Target, an Smr domain-containing protein from a marine sediment metagenome: MEKLDLHSISHMDARNETIRFIEANWKSGGSELEIITGYSLPMQKIVIKVLDEYELEWQIGDYLAVNKGFIRVTLP

Starting antibody Fv, heavy and light chains: VH: EVQLVESGGGLVQPGGSLRLSCAASGFTYSNANMHWVRQSPGKGLEWVARILPNVGDTRYADSVKGRFTISADTSKNTAYLQMNSLRAEDTAIYYCSRPVWDGDKLNYYWGQGTLVTVSS VL: DIQMTQSPILLSASVGDRVTITCRASQDDNSRVAWYQQRTNGSPRLLIYSATILASGVPSRFSGSRSGTDFTLTISSLQPEDIADYYCQQDGDGVYTFGAGTKVEIK

A model of the two together, with the target as the first chain:
Amino acid sequence: MEKLDLHSISHMDARNETIRFIEANWKSGGSELEIITGYSLPMQKIVIKVLDEYELEWQIGDYLAVNKGFIRVTLP
Amino acid sequence: EVQLVESGGGLVQPGGSLRLSCAASGFTYSNANMHWVRQSPGKGLEWVARILPNVGDTRYADSVKGRFTISADTSKNTAYLQMNSLRAEDTAIYYCSRPVWDGDKLNYYWGQGTLVTVSS
Amino acid sequence: DIQMTQSPILLSASVGDRVTITCRASQDDNSRVAWYQQRTNGSPRLLIYSATILASGVPSRFSGSRSGTDFTLTISSLQPEDIADYYCQQDGDGVYTFGAGTKVEIK
Repeated sequence: MEKLDLHSISHMDARNETIRFIEANWKSGGSELEIITGYSLPMQKIVIKVLDEYELEWQIGDYLAVNKGFIRVTLP
Repeated sequence: EVQLVESGGGLVQPGGSLRLSCAASGFTYSNANMHWVRQSPGKGLEWVARILPNVGDTRYADSVKGRFTISADTSKNTAYLQMNSLRAEDTAIYYCSRPVWDGDKLNYYWGQGTLVTVSS
Repeated sequence: DIQMTQSPILLSASVGDRVTITCRASQDDNSRVAWYQQRTNGSPRLLIYSATILASGVPSRFSGSRSGTDFTLTISSLQPEDIADYYCQQDGDGVYTFGAGTKVEIK
């Protein structure tokens, strides 16, 4: 599972890094990606907007996990 | 202001072809998922095709697969629908639709539609 | 193909009534569902996206919910301007299927 770490990335750069990550890993078959945002609500919002532009299914953290510092993405 | 304008509809005989255009202007971002959706009197809304231009991903409804081709020219913010081997059941108003952000809330803008009539 | 079974096909209600429209998805593998309103002679208007999120400019009397493969649009107090056709739409396996629609009218 490919991962993008945005911890030390500026909010302006985060959008472009998220776009590049999604496009570079785009493939069919329901592959999953992980985008590490930490607990930053502004960073999560930036990522979620990109995911919604790409019409992707996403979830903050895993289903029952304590760790919510990442977003799980399912490619179509 | 945001605008979507469909064009290229008209009257065509069965087996004929048409090319529809959807020109977008006033959008604040360039990553454009563009959808074609049609509506006929005997049917509600029917999704036809979608393109995600930046990755070249195209999707089609089963009813049009192999006959219709969606494409985009991102430098012109325009999507196209090439319709070949047209049938009477393809008669509909064809809308294009595109996501847009209004602050933190998503919306979908729709054009006014362009009429395609397939008749002998 | 993903199918969206929308019910009812026709809904007659009085002004002020709580009305509920449902869609059932044929597969449990996509949580993206949108709800659209279409008035006579109008283009569709997005009401709800991601099953529960209200689109910009949509009155708060509209809400959406999900239980498994069942998706619900609720109008808490029907208004005369809510006379329209309503459609759900889902994306699953890369197909963006619409439900058949629900006509809402005032009785």

The site is a largely acidic surface of helices and loops. The target's Asp52, Glu53 and Tyr54 lie in a helix that leads into a loop at Glu55, with Lys45 and Lys49 on one flank and Glu23 and Trp26 on the other. At the start, heavy His35, Arg50 and Tyr108 and light Tyr96 converge on that Glu55.

Every structure and binding effect described here comes from a prediction model, not from measurement. Numbering is sequential along each chain, and the working design is the best so far.

## Round 1: heavy 31, 103 and 104

Changing heavy asparagine 31 to glutamine, glycine 103 to aspartate and aspartate 104 to asparagine gives a design predicted to bind far worse. Heavy Asn31 rests on target Tyr54, and heavy Gly103 grazes target Lys49. Neutralizing heavy Asp104 gives up its salt bridge to target Lys45, a plausible cost, but the variant has no reliable pose to check.

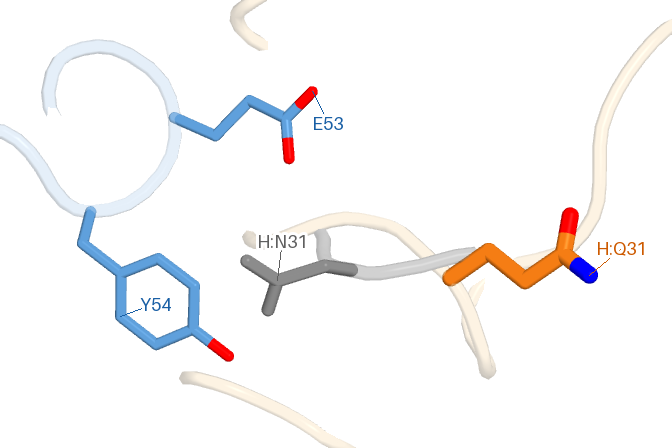
Heavy asparagine 31 to glutamine, overlaid on the earlier pose near target Glu53 and Tyr54, with the old side chain gray, the new one orange and the target blue. Dashes in these pictures mark polar contacts in a single prediction; the discussion ignores those that don't recur across predictions.

## Round 2: heavy 54 and 55, light 96

With heavy asparagine 54 to lysine, heavy valine 55 to alanine and light tyrosine 96 to asparagine, the design ranks far lower. The model cannot place it confidently. Heavy Asn54 hardly reaches the target, so likelier costs are shrinking heavy Val55, which lies against target Glu23 and Trp26, and removing light Tyr96, which hydrogen-bonds to target Glu55.

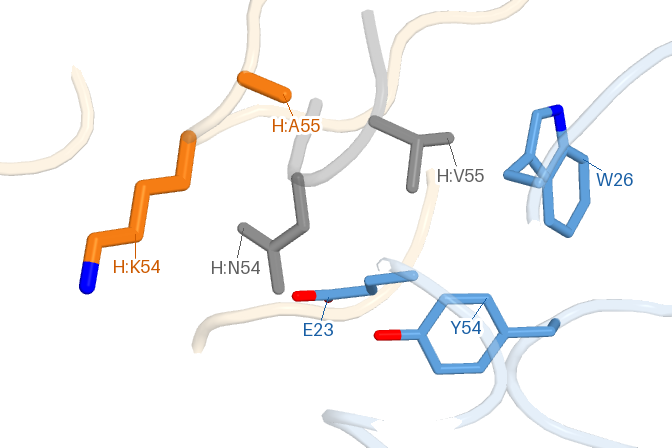
Heavy valine 55 to alanine and asparagine 54 to lysine, overlaid on the earlier pose near target Glu23, Trp26 and Tyr54.

## Round 3: heavy 54, light 30 and 31

Heavy asparagine 54 to aspartate, light asparagine 30 to aspartate and light serine 31 to tyrosine make an expected much weaker binder. The original residues only brush the target, heavy 54 at Glu23 and Tyr54, the light pair at Glu57. Placing new acids beside these glutamates may cause repulsion, though no dependable pose confirms it.

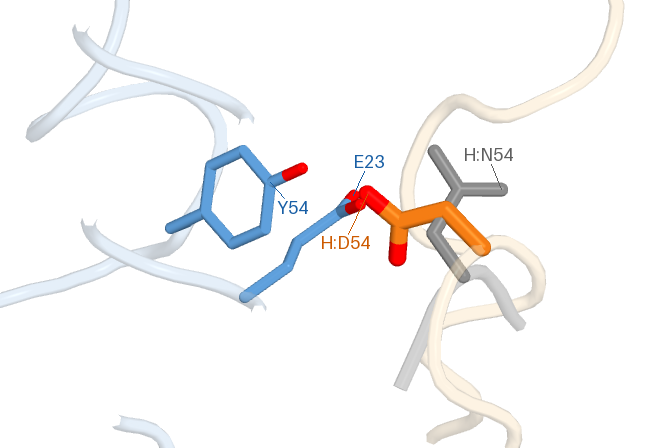
Heavy asparagine 54 to aspartate, overlaid on the earlier pose near target Glu23 and Tyr54.

## Round 4: heavy 29, 52 and 54

The combination of heavy tyrosine 29 to isoleucine, leucine 52 to threonine and asparagine 54 to glycine ranks lower. Its pose is uncertain. Heavy Tyr29 leans on target Glu53, and heavy Leu52 on target Trp26 and Tyr54. A small, polar threonine probably covers those two rings less well.

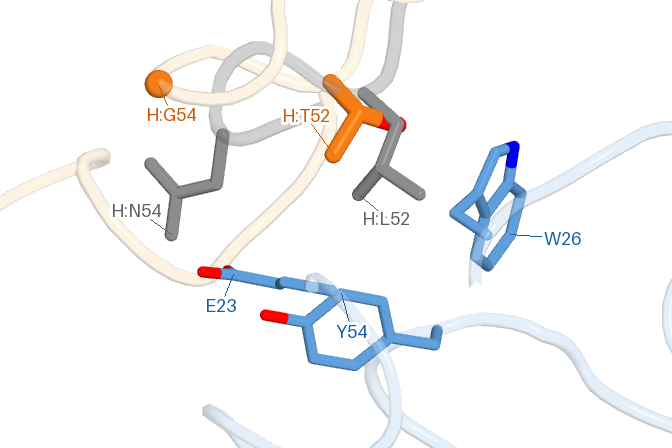
Heavy leucine 52 to threonine and asparagine 54 to glycine, overlaid on the earlier pose near target Glu23, Trp26 and Tyr54.

## Round 5: heavy 57 and 108, light 32

Heavy aspartate 57 to glutamate, heavy tyrosine 108 to tryptophan and light arginine 32 to lysine are together predicted to bind much worse. The originals respectively touch target Trp26, hydrogen-bond to target Glu55 and form a salt bridge with target Asp52. Charges are preserved, so reach and shape may matter, but no trustworthy pose emerges.

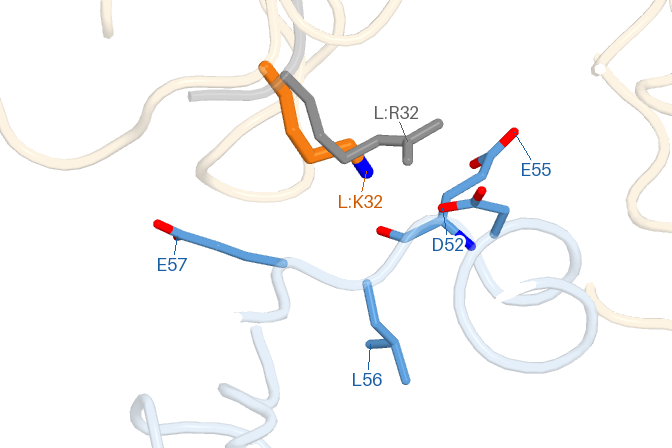
Light arginine 32 to lysine, overlaid on the earlier pose near target Asp52, Glu55, Leu56 and Glu57.

## Round 6: heavy 33 and 101

Substituting heavy asparagine 33 to aspartate and tryptophan 101 to tyrosine sends the design far down the ranking. Its placement is unresolved. Heavy Asn33 hydrogen-bonds to the backbone of target Glu53 and touches target Glu55, an unpromising spot for an acid. Heavy Trp101 spans target Lys49, Asp52 and Glu53, which a smaller ring may fail to do.

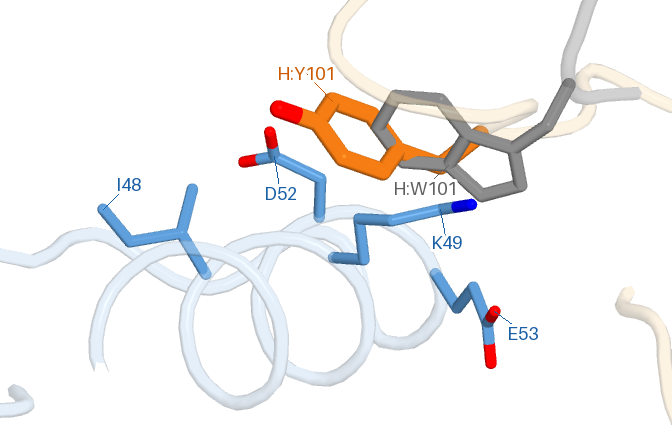
Heavy tryptophan 101 to tyrosine, overlaid on the earlier pose near target Ile48, Lys49, Asp52 and Glu53.

## Round 7: heavy 30, 31 and 33

Heavy serine 30 to aspartate, asparagine 31 to isoleucine and asparagine 33 to threonine yield a design predicted to bind better, which becomes the working design. Neither heavy Asp30 nor Ile31 makes steady contact. Heavy Thr33 stays against target Glu55 without the old backbone hydrogen bond, and heavy Arg50 loses its salt bridge to that glutamate.

In exchange, heavy Ala32 settles onto target Glu53 and Tyr54, and heavy His35 onto target Glu55. The gain may come from a closer fit of the whole loop.

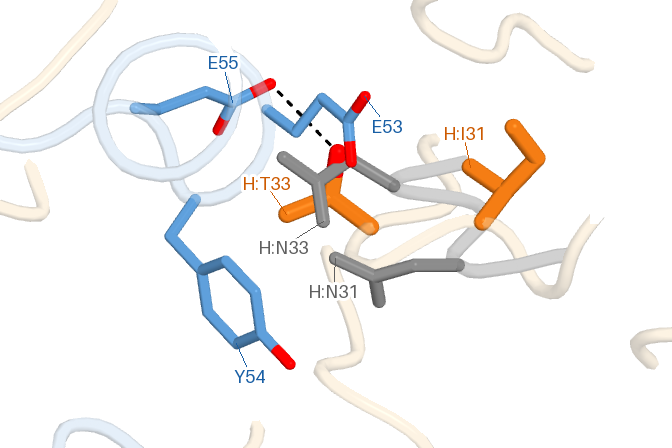
Heavy asparagine 33 to threonine and asparagine 31 to isoleucine near target Glu53, Tyr54 and Glu55.

## Round 8: heavy 99, light 93 and 95

With heavy proline 99 to arginine, light aspartate 93 to asparagine and light valine 95 to phenylalanine, the design ranks higher, and all three carry forward. Where the proline only rested on target Glu53, heavy Arg99 forms a salt bridge with target Glu55 and hydrogen-bonds to the backbone of target Asp52. Light Asn93 turns a like-charge encounter with target Glu57 into a hydrogen bond.

Both changes suit an acidic surface and plausibly outweigh heavy Tyr108 losing its bond to target Glu55. Light 95 makes no lasting contact before or after.

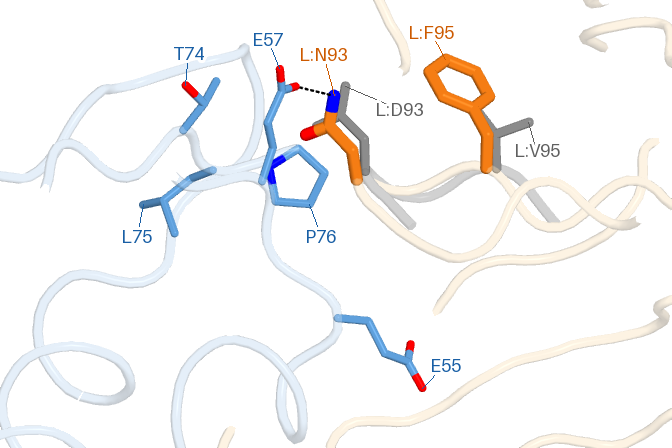
Light aspartate 93 to asparagine and valine 95 to phenylalanine near target Glu55, Glu57, Thr74, Leu75 and Pro76.

## Round 9: heavy 54, light 32 and 53

A weaker binder is expected from heavy asparagine 54 to arginine, light arginine 32 to tyrosine and light isoleucine 53 to serine. Heavy Arg54 replaces a hydrogen bond to target Glu23 with a salt bridge. However, light Tyr32 gives up the salt bridge to target Asp52 and meets target Trp58 instead, while light Asp91 ends up near the like charge of target Glu55. Light 53 stays off the interface, leaving the lost light-chain arginine as the main suspect.

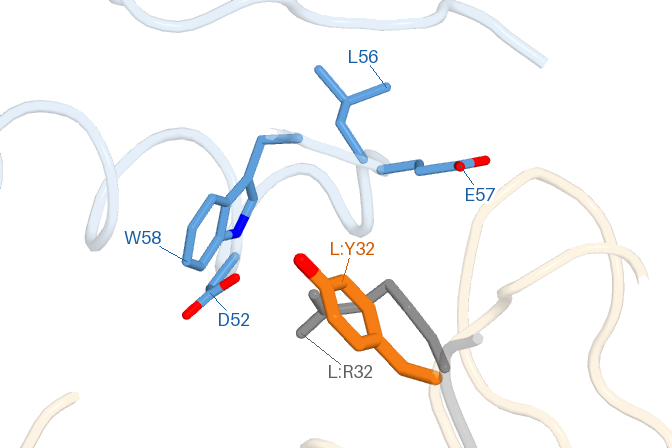
Light arginine 32 to tyrosine near target Asp52, Leu56, Glu57 and Trp58.

## Round 10: heavy 29 and 57

Changing heavy tyrosine 29 to leucine and aspartate 57 to glycine ranks far lower. Heavy Tyr29 lies against target Arg15 in the working design, a contact leucine loses, and heavy Gly57 scarcely reaches target Trp26. Heavy Ala32 also leaves target Glu53 and Tyr54, suggesting that the loosening spreads toward the center.

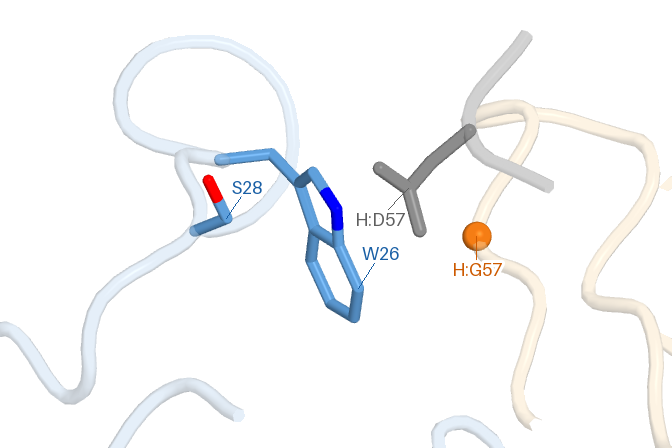
Heavy aspartate 57 to glycine near target Trp26 and Ser28.

## Round 11: light 32 and 52

Light arginine 32 to tyrosine with threonine 52 to serine is predicted to bind far worse. The pose shifts: light Tyr32 lands on target Arg15, and the salt bridges from light 32 to target Asp52 and from heavy Arg99 to target Glu55 both vanish. Light 52 has no steady contact either way, strengthening the inference that light Arg32 helps position the antibody.

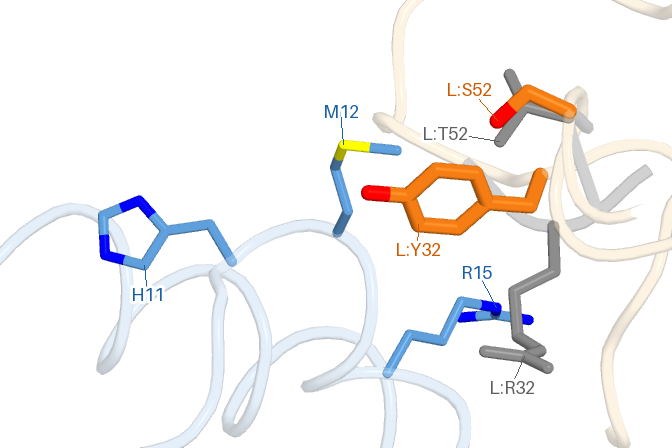
Light arginine 32 to tyrosine and threonine 52 to serine, with the old binder overlaid on the new pose, near target His11, Met12 and Arg15.

## Round 12: heavy 52, 99 and 104

Heavy leucine 52 to isoleucine, arginine 99 to histidine and aspartate 104 to asparagine make an expected much weaker binder. Heavy Ile52 still meets target Trp26 and Tyr54. Heavy His99 offers target Glu55 only a hydrogen bond, and heavy Asn104 drops the salt bridge the aspartate now makes with target Lys49. Losing these charge pairs is the likeliest explanation.

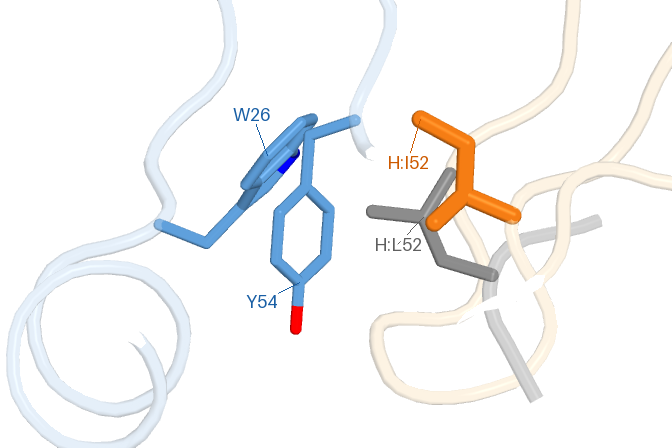
Heavy leucine 52 to isoleucine near target Trp26 and Tyr54.

## Round 13: heavy 29 and 57

The pairing of heavy tyrosine 29 to glycine and aspartate 57 to asparagine ranks lower. Heavy Asn57 keeps the contact with target Trp26, whereas heavy Gly29 loses target Arg15. That points toward the missing tyrosine, although removing the aspartate's charge could contribute.

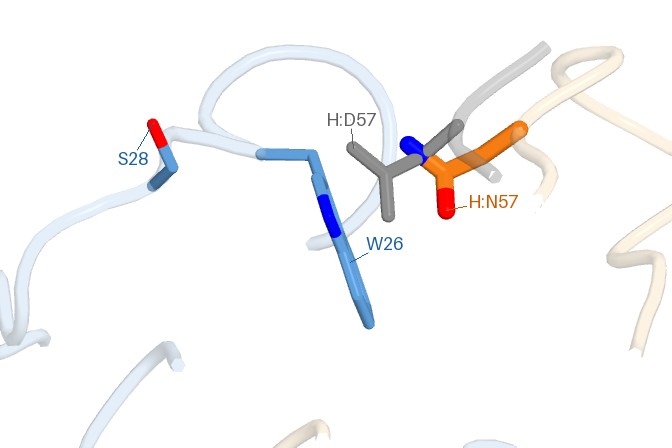
Heavy aspartate 57 to asparagine near target Trp26 and Ser28.

## Round 14: heavy 54 and 100

Heavy asparagine 54 to arginine with valine 100 to threonine is predicted to bind better and becomes the working design. Heavy Arg54 again forms a salt bridge with target Glu23, this time with light Arg32 retained. Heavy Thr100 hydrogen-bonds to target Glu53, where valine made no steady contact.

Heavy Arg99, heavy Trp101 and light Asn93 each lose a hydrogen bond, while light Arg32 gains one to the backbone of target Leu56. Both substitutions complement glutamates, and their contributions cannot be separated.

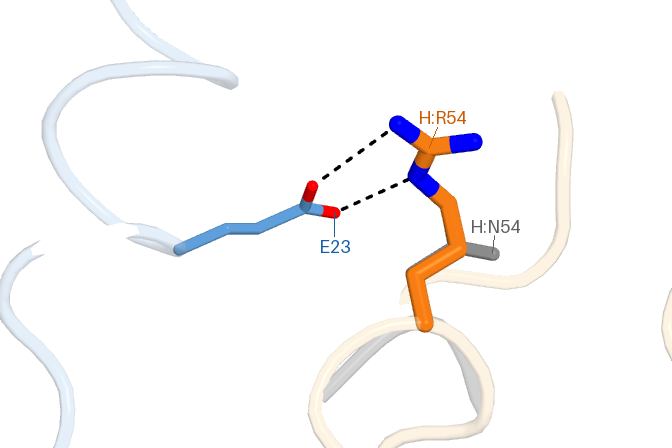
Heavy asparagine 54 to arginine beside target Glu23.

## Round 15: heavy 29 and 54

With heavy tyrosine 29 to phenylalanine and arginine 54 to glutamate, the design ranks far lower. Heavy Glu54 faces target Glu23 with a like charge, probably turning attraction into repulsion. Heavy Phe29 loses target Arg15, and heavy Ala32 and Thr33 come off target Tyr54. New contacts, including a salt bridge from heavy Asp30 to target Arg15, do not compensate.

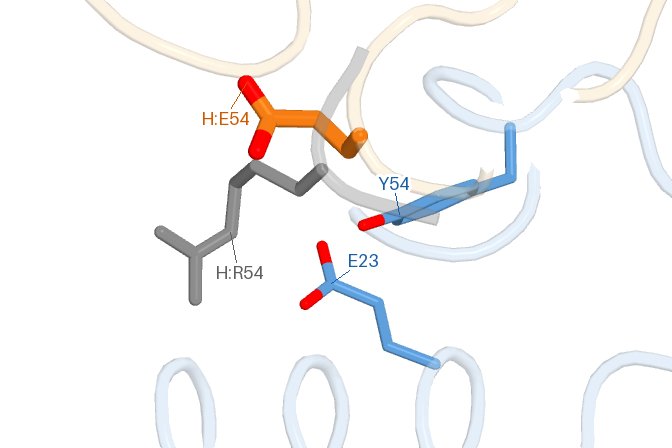
Heavy arginine 54 to glutamate near target Glu23 and Tyr54.

## What the target wants

The best design comes from round 14 and is predicted to bind far better than the start, with a confidently modelled interface: VH: EVQLVESGGGLVQPGGSLRLSCAASGFTYDIATMHWVRQSPGKGLEWVARILPRVGDTRYADSVKGRFTISADTSKNTAYLQMNSLRAEDTAIYYCSRRTWDGDKLNYYWGQGTLVTVSS VL: DIQMTQSPILLSASVGDRVTITCRASQDDNSRVAWYQQRTNGSPRLLIYSATILASGVPSRFSGSRSGTDFTLTISSLQPEDIADYYCQQDGNGFYTFGAGTKVEIK

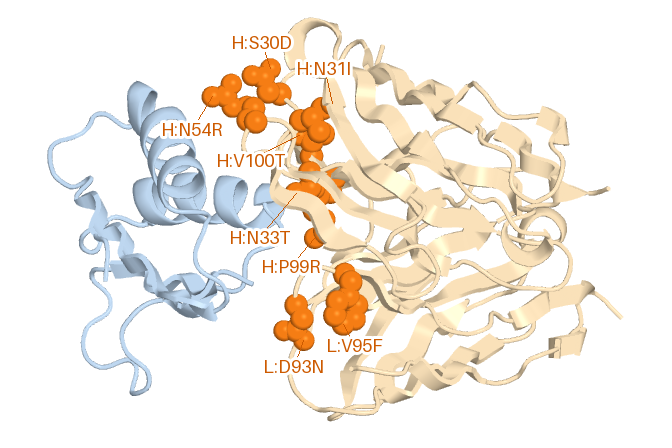
The whole final complex, with the target pale blue, the binder pale orange and side chains that differ from the start as orange spheres.

The predictions favor hydrogen-bond donors and positive charge around the target's acids. Target Glu55 is the hub, held by heavy Thr33, His35 and Arg99 and light Tyr96, with light Arg32 now bonding to its backbone. Target Glu23 suits heavy Arg54, and target Glu53 suits the hydroxyl of heavy Thr100. The lysine flank takes the opposite charge, with heavy Asp104 pairing with target Lys45 and Lys49.

They also favor broad packing from heavy Trp101 along the target's helix, heavy Leu52 and Val55 at target Trp26, and heavy Tyr29 at target Arg15. Every variant replacing one of these, heavy Asp57 or light Arg32 ranks lower, though substitutions always come in groups, so individual roles remain inferences.

On this evidence, avoid acids facing target Glu23, Glu55 or Glu57, neutralizing heavy Arg99 or Asp104, and trimming the side chains that cover the target's aromatic rings. One such acid, light Asp91, still sits near target Glu55, and replacing it is untested.